# Editing a nanobody against a Bifidobacterium endonuclease

The target was an endonuclease from Bifidobacterium, or possibly one domain of it. The site combined a helical stretch, including Arg53, Val57, Leu60 and Leu61, with a loop from Ala62 to Gly71 and strand residues Arg22 and Ile72.

Target sequence: MLDRNWRSRYGELDVVALSPERTVLFVEVKTRRGIRYGVPQEAVTARKQANLRRAGVQWLLAAEHRLSHNGIRFDVISIVVPAGGKPVVRHIREAF

The starting binder was a 112-residue nanobody: EVQLVESGGGLVQAGGSLRLSCVASGIGAGIDDMAWYRQPPGNERDWVATIYKTETRYADSVKGRFTVSRDNAKNTLYLQMNSLEPEDTATYYCWDLMRKIWGQGTLVTVSS

In silico complex, binder last:
């Protein structure tokens, strides 16, 4: 994991990581708690997608982030924590 | 709809210079948020430089030798490469960070 809760003027990057394939991952983490029937996972809005892409560019421009890498990718991790149950985690690669 | 086309690659002797071009075309094409990557023969693609508006960052291996610039009237991104070394031999790609579009690449070969 390269960074966590990294802030820019365009928003906050929840997680920045480097994959084993040397791709820089910008990961949006969404957590829902409790039991709710029929509630679908909310998609990242187009406005938030654009802001997260701009924040990713700002992360790459920061002087301390001149690492070797082969590209970037934006992912979503969805975490549902039911009452009395184990968390359910989905990793949506290249979500946007 | 948007296309990126790199050009300017070729054979050059070590110590020489080349300028690469990346032309953006198509509806809504722009060059505000761009990067250069390169893929040496038989190796993985690697980051070279990023430009956002007037801010630039360079990989340590090229800093001081390569300069990114752009001409907004021509929708063209440039990579000026000076003091070229055999290690700079690669296919060079431009990348539109916001649209996630790669160009086709242009080959640079640096002979010793």
């Amino acid at each position: 994991m390269l960074d966590r809760n990294w802030r820019s003027r365009y928003g906050e990057l929840d997680v920045v990581a480097l994959s084993p394939e040397r791709t820089v991952l910008f990961v949006e983490v969404k957590t829902r708690r409790g039991i709710r029937y029929g509630v679908p996972q909310e998609a990242v809005t187009a406005r938030k997608q654009a802001n997260l892409r701009r924040a990713g560019v700002q992360w790459l421009l920061a002087a301390e982030h001149r690492l070797s890498h082969n590209g970037i990718r934006f992912d979503v991790i969805s975490i549902v924590v039911p009452a009395g149950g184990k968390p359910v985690v989905r990793h949506i690669r290249e979500a946007f | 709809e948007v296309q990126l086309v790199e050009s300017g690659g070729g054979l050059v002797q070590a110590g020489g210079s080349l300028r690469l071009s990346c032309v953006a075309s198509g509806i809504g094409a722009g060059i505000d948020d761009m990067a250069w990557y390169r893929q040496p023969p038989g190796n993985e693609r690697d980051w070279v430089a990023t430009i956002y508006k007037t801010e630039t960052r360079y990989a340590d291996s090229v800093k001081g030798r390569f300069t990114v610039s752009r001409d907004n009237a021509k929708n063209t991104l440039y990579l000026q490469m000076n003091s070229l070394e055999p290690e700079d031999t690669a296919t060079y790609y431009c990348w539109d960070l916001m649209r996630k579009i790669w160009g086709q690449g242009t080959l640079v070969t640096v002979s010793s």

Residues are numbered sequentially along each chain, not by an antibody scheme. Every structure and binding outcome here was computed, not measured. Each trial edited the best design so far, the incumbent, and was compared with it.

## The CDR loops along the target's helix

The first trial changed Lys100 to Asn in CDR3, and predicted binding was unchanged. Lysine had formed a salt bridge with the target's Glu94 and a hydrogen bond to its Phe96 backbone, but lay against the like-charged Arg53. Asparagine made no steady contact, so lost attraction and relieved repulsion may have cancelled. The starting design remained the incumbent.

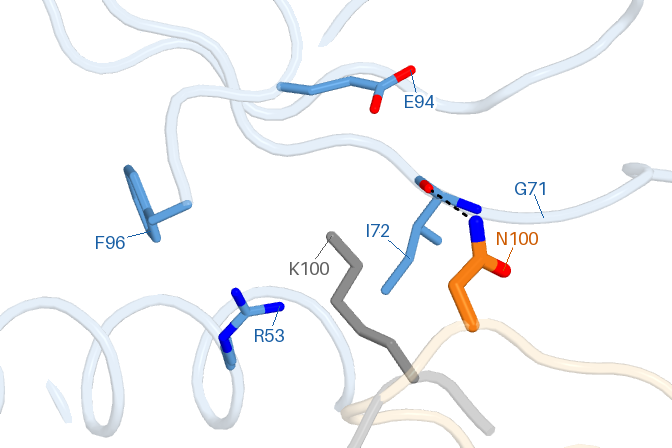
Lys100 to Asn near the target's Arg53, Glu94 and Phe96, with the old side chain gray, the new one orange and target residues blue. In every panel, a dashed line is a polar contact in that particular model; the text goes by what most predictions agree on, which may be fewer bonds.

Arg57 to His and Tyr58 to Met in CDR2, with Leu97 to Arg in CDR3, were predicted to weaken binding. Arg57 had hydrogen-bonded to the target's Leu61 backbone, and Leu97 had rested on its Val57. The variant had no reliable pose, and no single edit could be blamed.

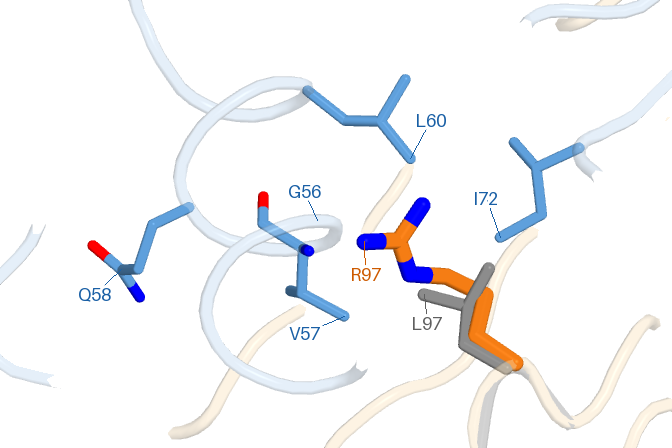
Leu97 to Arg near the target's Val57, Leu60 and Ile72, with the variant overlaid on the earlier pose.

Combining Thr50 to Val and Tyr52 to Met in CDR2 with Met98 to Gln in CDR3 left predicted affinity about level. Met52 gave up tyrosine's hydrogen bond to the target's Tyr10 and lay along its helix, Val50 reached its Val57, and Gln98 hydrogen-bonded to its Arg53. Salt bridges appeared at the target's Arg54 while one to Arg22 vanished. None of these edits was kept.

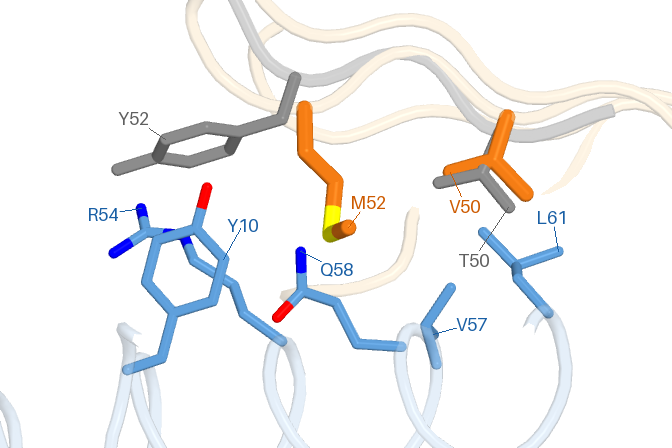
Tyr52 to Met and Thr50 to Val near the target's Tyr10, Val57 and Leu61, with the old binder overlaid on the new pose.

With Arg57 to Lys alone, predicted binding was essentially the same. Lysine stayed against the target's Leu61, exchanging a hydrogen bond to that residue's backbone for bonds to the backbone of Leu60, Ala62 and His65. The framework lost contacts with the target's Arg66 and Ser68, perhaps offsetting any gain.

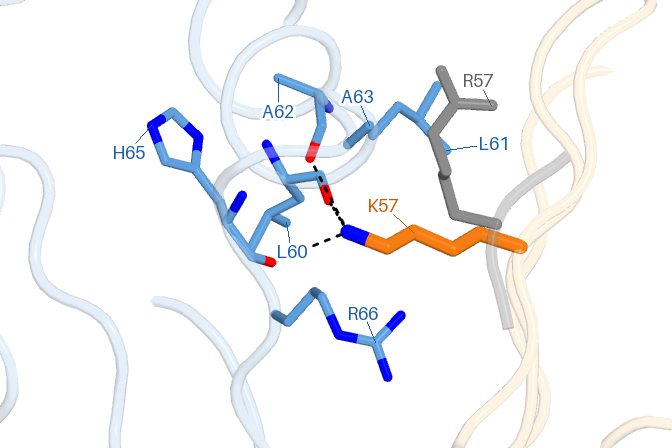
Arg57 to Lys beside the target's Leu60, Leu61, Ala62 and His65.

Tyr52 to Asp was predicted to strengthen binding. Tyrosine had lain against the target's Tyr10, Val57 and Leu61. Aspartate kept the Leu61 contact, hydrogen-bonded to the target's Gln58 and formed a salt bridge with its Arg9. A short, polar side chain plausibly suited this polar rim better. This variant became the incumbent.

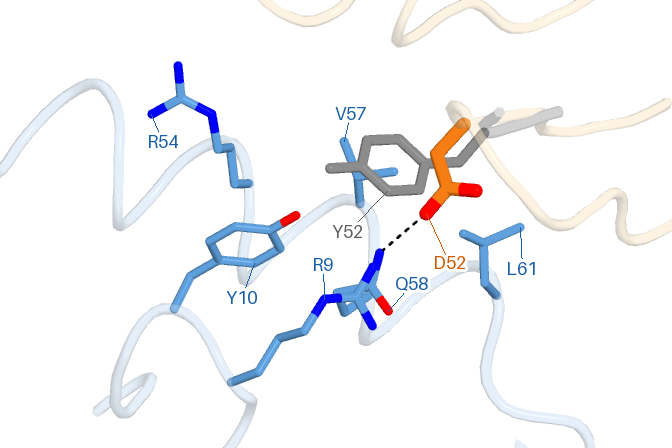
Tyr52 to Asp among the target's Arg9, Tyr10, Gln58 and Leu61.

Changing Met98 to Ile made no real difference to predicted affinity. Isoleucine lost touch with the target's Ala50 but still rested on Arg53 and Arg54, whose long stems can accommodate a nonpolar neighbour. Methionine stayed.

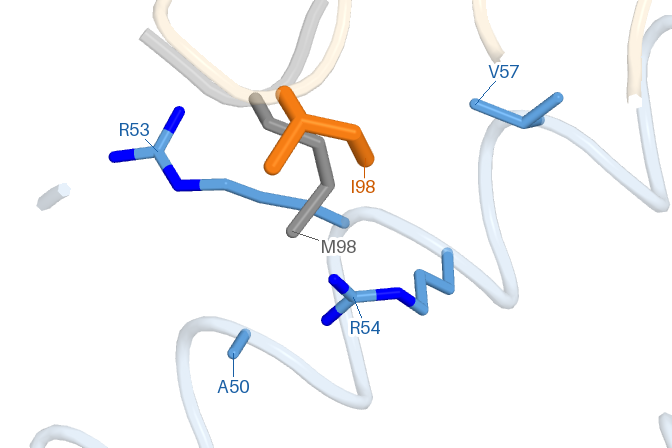
Met98 to Ile beside the target's Ala50, Arg53 and Arg54.

Predicted binding also held steady with Tyr58 to Arg. Tyrosine had only grazed the target's Arg66, and arginine found no lasting partner, so little was at stake.

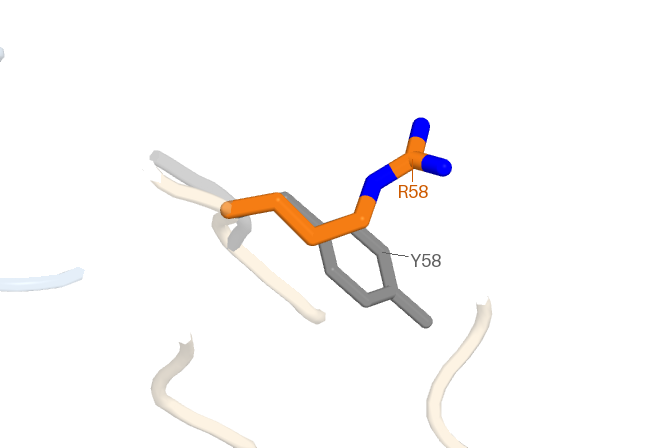
Tyr58 to Arg, with no target residue close enough to draw.

Thr50 to Ile was predicted to bind about as well as the incumbent. The larger side chain touched the target's Leu60 as well as Leu61, but the binder's Arg57 lost its hydrogen bond to the Leu61 backbone. Threonine stayed.

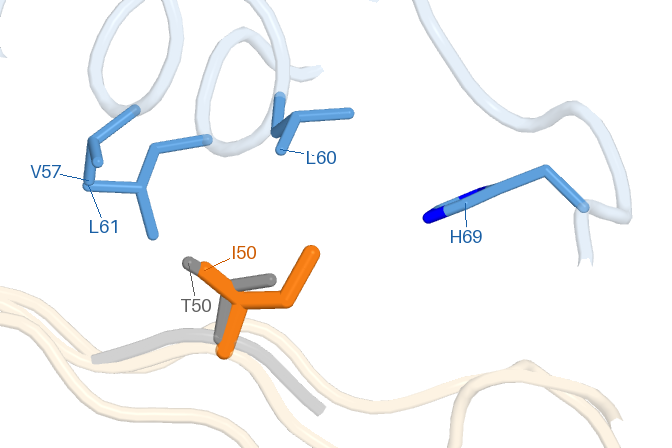
Thr50 to Ile beside the target's Val57, Leu60 and Leu61.

## Around the target's Leu61

The next trial combined Thr54 to Asn in CDR2, Arg57 to Ile and Leu97 to Lys, and predicted affinity fell sharply. No dependable pose emerged. Thr54 had made no steady contact, whereas isoleucine could not supply Arg57's side-chain hydrogen bonding, and lysine put a charge where Leu97 had met the target's Val57 and Ile72. Either could have mattered, but neither was isolated.

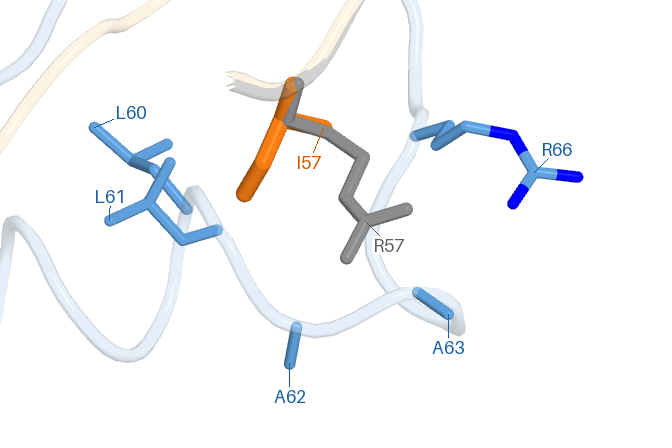
Arg57 to Ile near the target's Leu61, Ala63 and Arg66, with the variant overlaid on the earlier pose.

Asp52 to Met was predicted to bind far worse. Methionine could not reproduce aspartate's polar links to the target's Arg9 and Gln58, and the complex could not be modelled with confidence. Met52 had been tolerated earlier, but alongside other edits and against an incumbent carrying tyrosine.

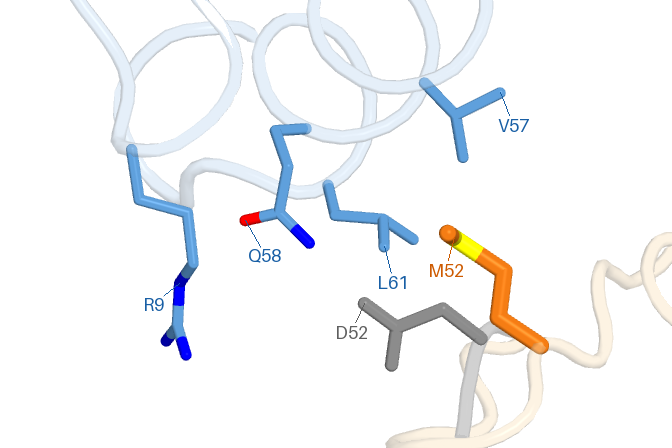
Asp52 to Met near the target's Arg9, Gln58 and Leu61.

Arg57 to Asn greatly improved predicted binding and was carried forward. Arginine had stretched over the target's Leu61, Ala63 and Arg66. Asparagine stayed against Leu61 and hydrogen-bonded to the backbone of Leu60, Ala62 and His65, where the helix ends. Lysine had reached the same groups in an earlier background without benefit, so these bonds alone did not explain the gain. A short, neutral amide may have made them with less loss of flexibility and no repulsion from the target's Arg66.

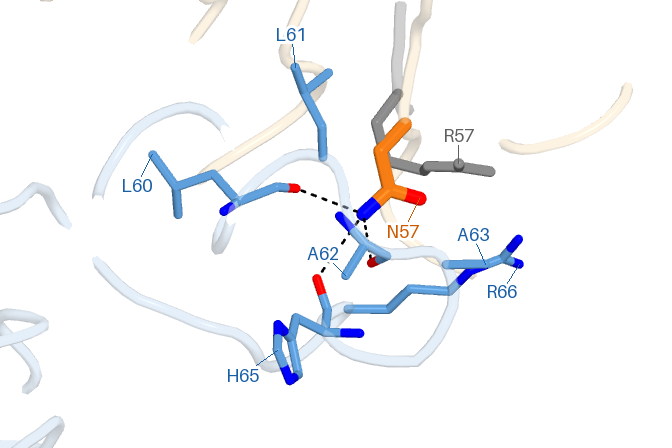
Arg57 to Asn beside the target's Leu60, Ala62, His65 and Arg66.

## The target's Val57 and its neighbours

Leu97 to Asn was predicted to weaken binding severely. Leucine had nestled among the target's Val57, Leu60 and Ile72, and the variant had no trustworthy pose. A polar amide was probably a poor match for that greasy patch.

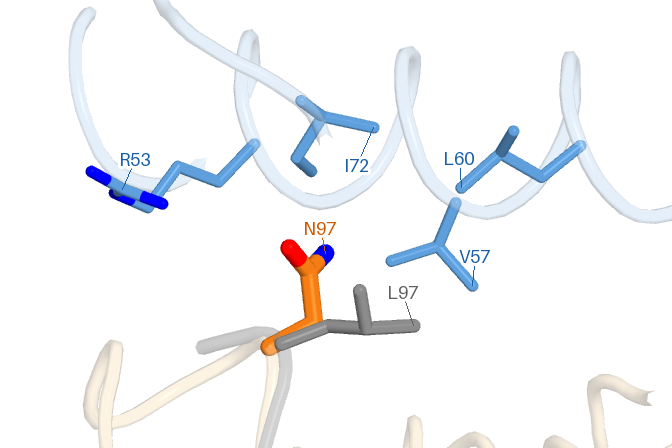
Leu97 to Asn near the target's Val57, Leu60 and Ile72, with the variant overlaid on the earlier pose.

When Leu97 to Asn came with Thr50 to Val and Asp52 to Phe, predicted binding was reduced. Val50 kept threonine's contacts, and Phe52 traded the hydrogen bond to the target's Gln58 for packing against its Tyr10 and Val57. Asn97 hydrogen-bonded to the target's Arg53 but abandoned the nonpolar patch. The new contacts apparently did not repay the losses.

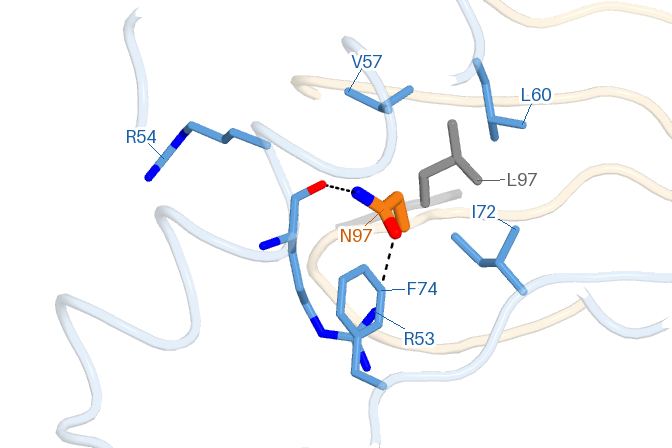
Leu97 to Asn among the target's Arg53, Val57, Leu60 and Ile72.

Asp33 to Leu in CDR1, with Thr56 to Glu and Tyr58 to Thr in CDR2, lowered predicted affinity. Leu33 added the target's Arg54 to an existing contact with Val57, Glu56 stayed peripheral, and the Thr58 backbone hydrogen-bonded to the target's Arg66. Meanwhile the binder's Thr50 and Met98 lost some packing. These mixed changes did not clearly explain the decline.

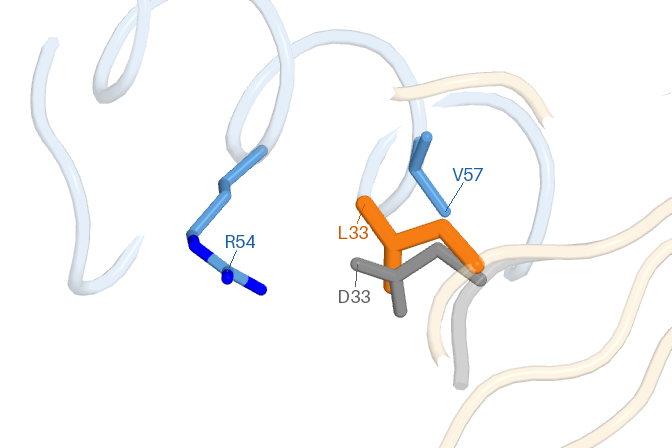
Asp33 to Leu beside the target's Arg54 and Val57.

Leu97 to Thr was predicted to bind much worse, with no convincing pose. Threonine is shorter and more polar than leucine, and presumably could not cover the target's Val57, Leu60 and Ile72. Leucine stayed.

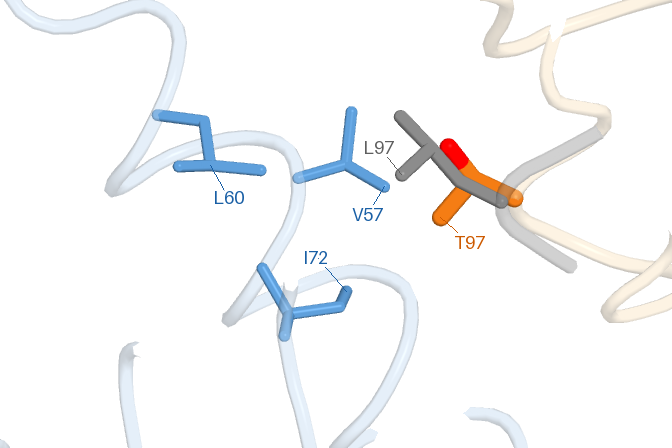
Leu97 to Thr near the target's Val57, Leu60 and Ile72, with the variant overlaid on the earlier pose.

## The edges at the target's Gln58, Arg66 and Ile72

Asp52 to Ser, Tyr58 to Arg and, in CDR3, Trp95 to Phe together increased predicted affinity, and all were kept. Phe95 settled against the target's Ile72, which tryptophan had only brushed. Ser52 gave up the hydrogen bond to the target's Gln58; aspartate's salt bridge to Arg9 was already absent from the incumbent. Arg58 remained marginal, and that edit had been neutral alone. Better packing by Phe95 was a plausible cause, though no variant isolated it.

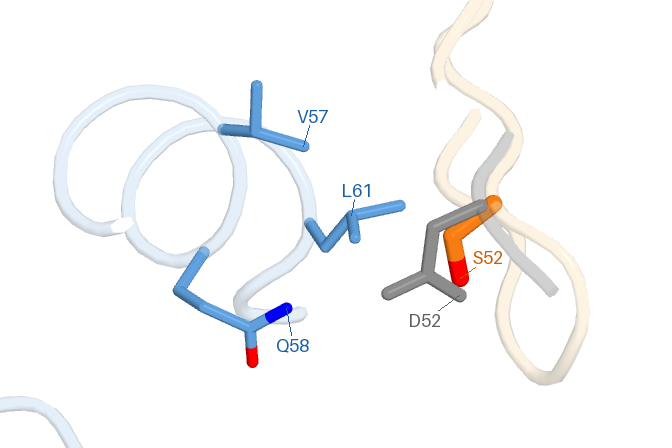
Asp52 to Ser near the target's Val57, Gln58 and Leu61.

Arg58 to Asp left predicted binding about where it was. Aspartate gained a salt bridge and a backbone hydrogen bond with the target's Arg66, while the binder's Thr50 lost contact with the target's Leu60. An exposed salt bridge often adds little, since water competes for both charges. The incumbent stood.

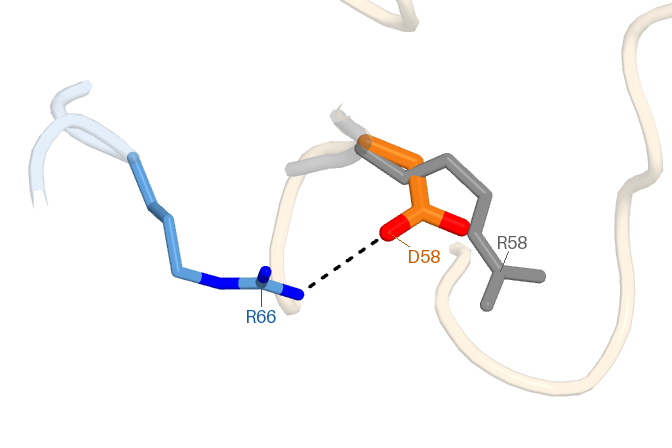
Arg58 to Asp beside the target's Arg66.

## What this target wants

The best design carried Tyr52 to Ser, Arg57 to Asn, Tyr58 to Arg and Trp95 to Phe. It had a confidently modelled interface and was predicted to bind far better than the start.

Final sequence: EVQLVESGGGLVQAGGSLRLSCVASGIGAGIDDMAWYRQPPGNERDWVATISKTETNRADSVKGRFTVSRDNAKNTLYLQMNSLEPEDTATYYCFDLMRKIWGQGTLVTVSS

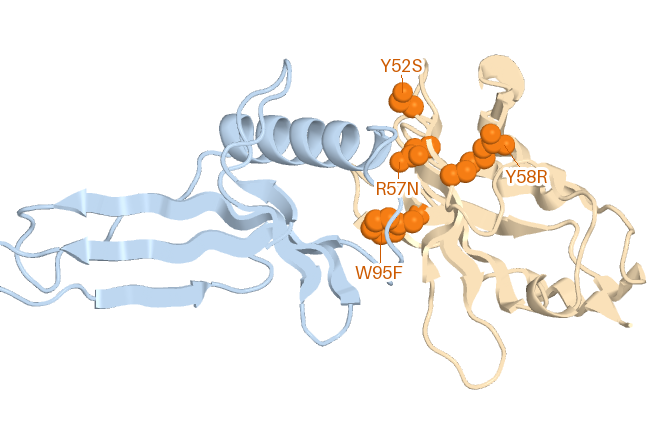
The whole final complex, with the target pale blue, the binder pale orange and side chains that differ from the start as orange spheres.

The predictions favored a nonpolar side chain at binder position 97, against the target's Val57 and Ile72, with Phe95 as a plausible helper. Every variant that replaced Leu97 with a polar or charged residue fared worse. At binder position 57 they favored asparagine, hydrogen-bonding to the backbone where the target's helix ends. At position 52 they leaned toward small polar residues, aspartate or serine, over bulky ones.

The framework supplied much of the remaining interface. The binder's Tyr37, Arg45, Asp46 and Trp47 held the target's loop around His69, while its Glu44 and Asp46 paired with the target's Arg22, and Asp60 with Arg66. These were never edited, so their importance was only inferred. Binder positions 50, 58, 98 and 100 tolerated the single edits tried, but extra contacts there brought no predicted gain.

Overall, the predictions favored keeping the nonpolar patch covered, capping the helix with a short amide, and avoiding charge or polarity at position 97 and bulk at position 52.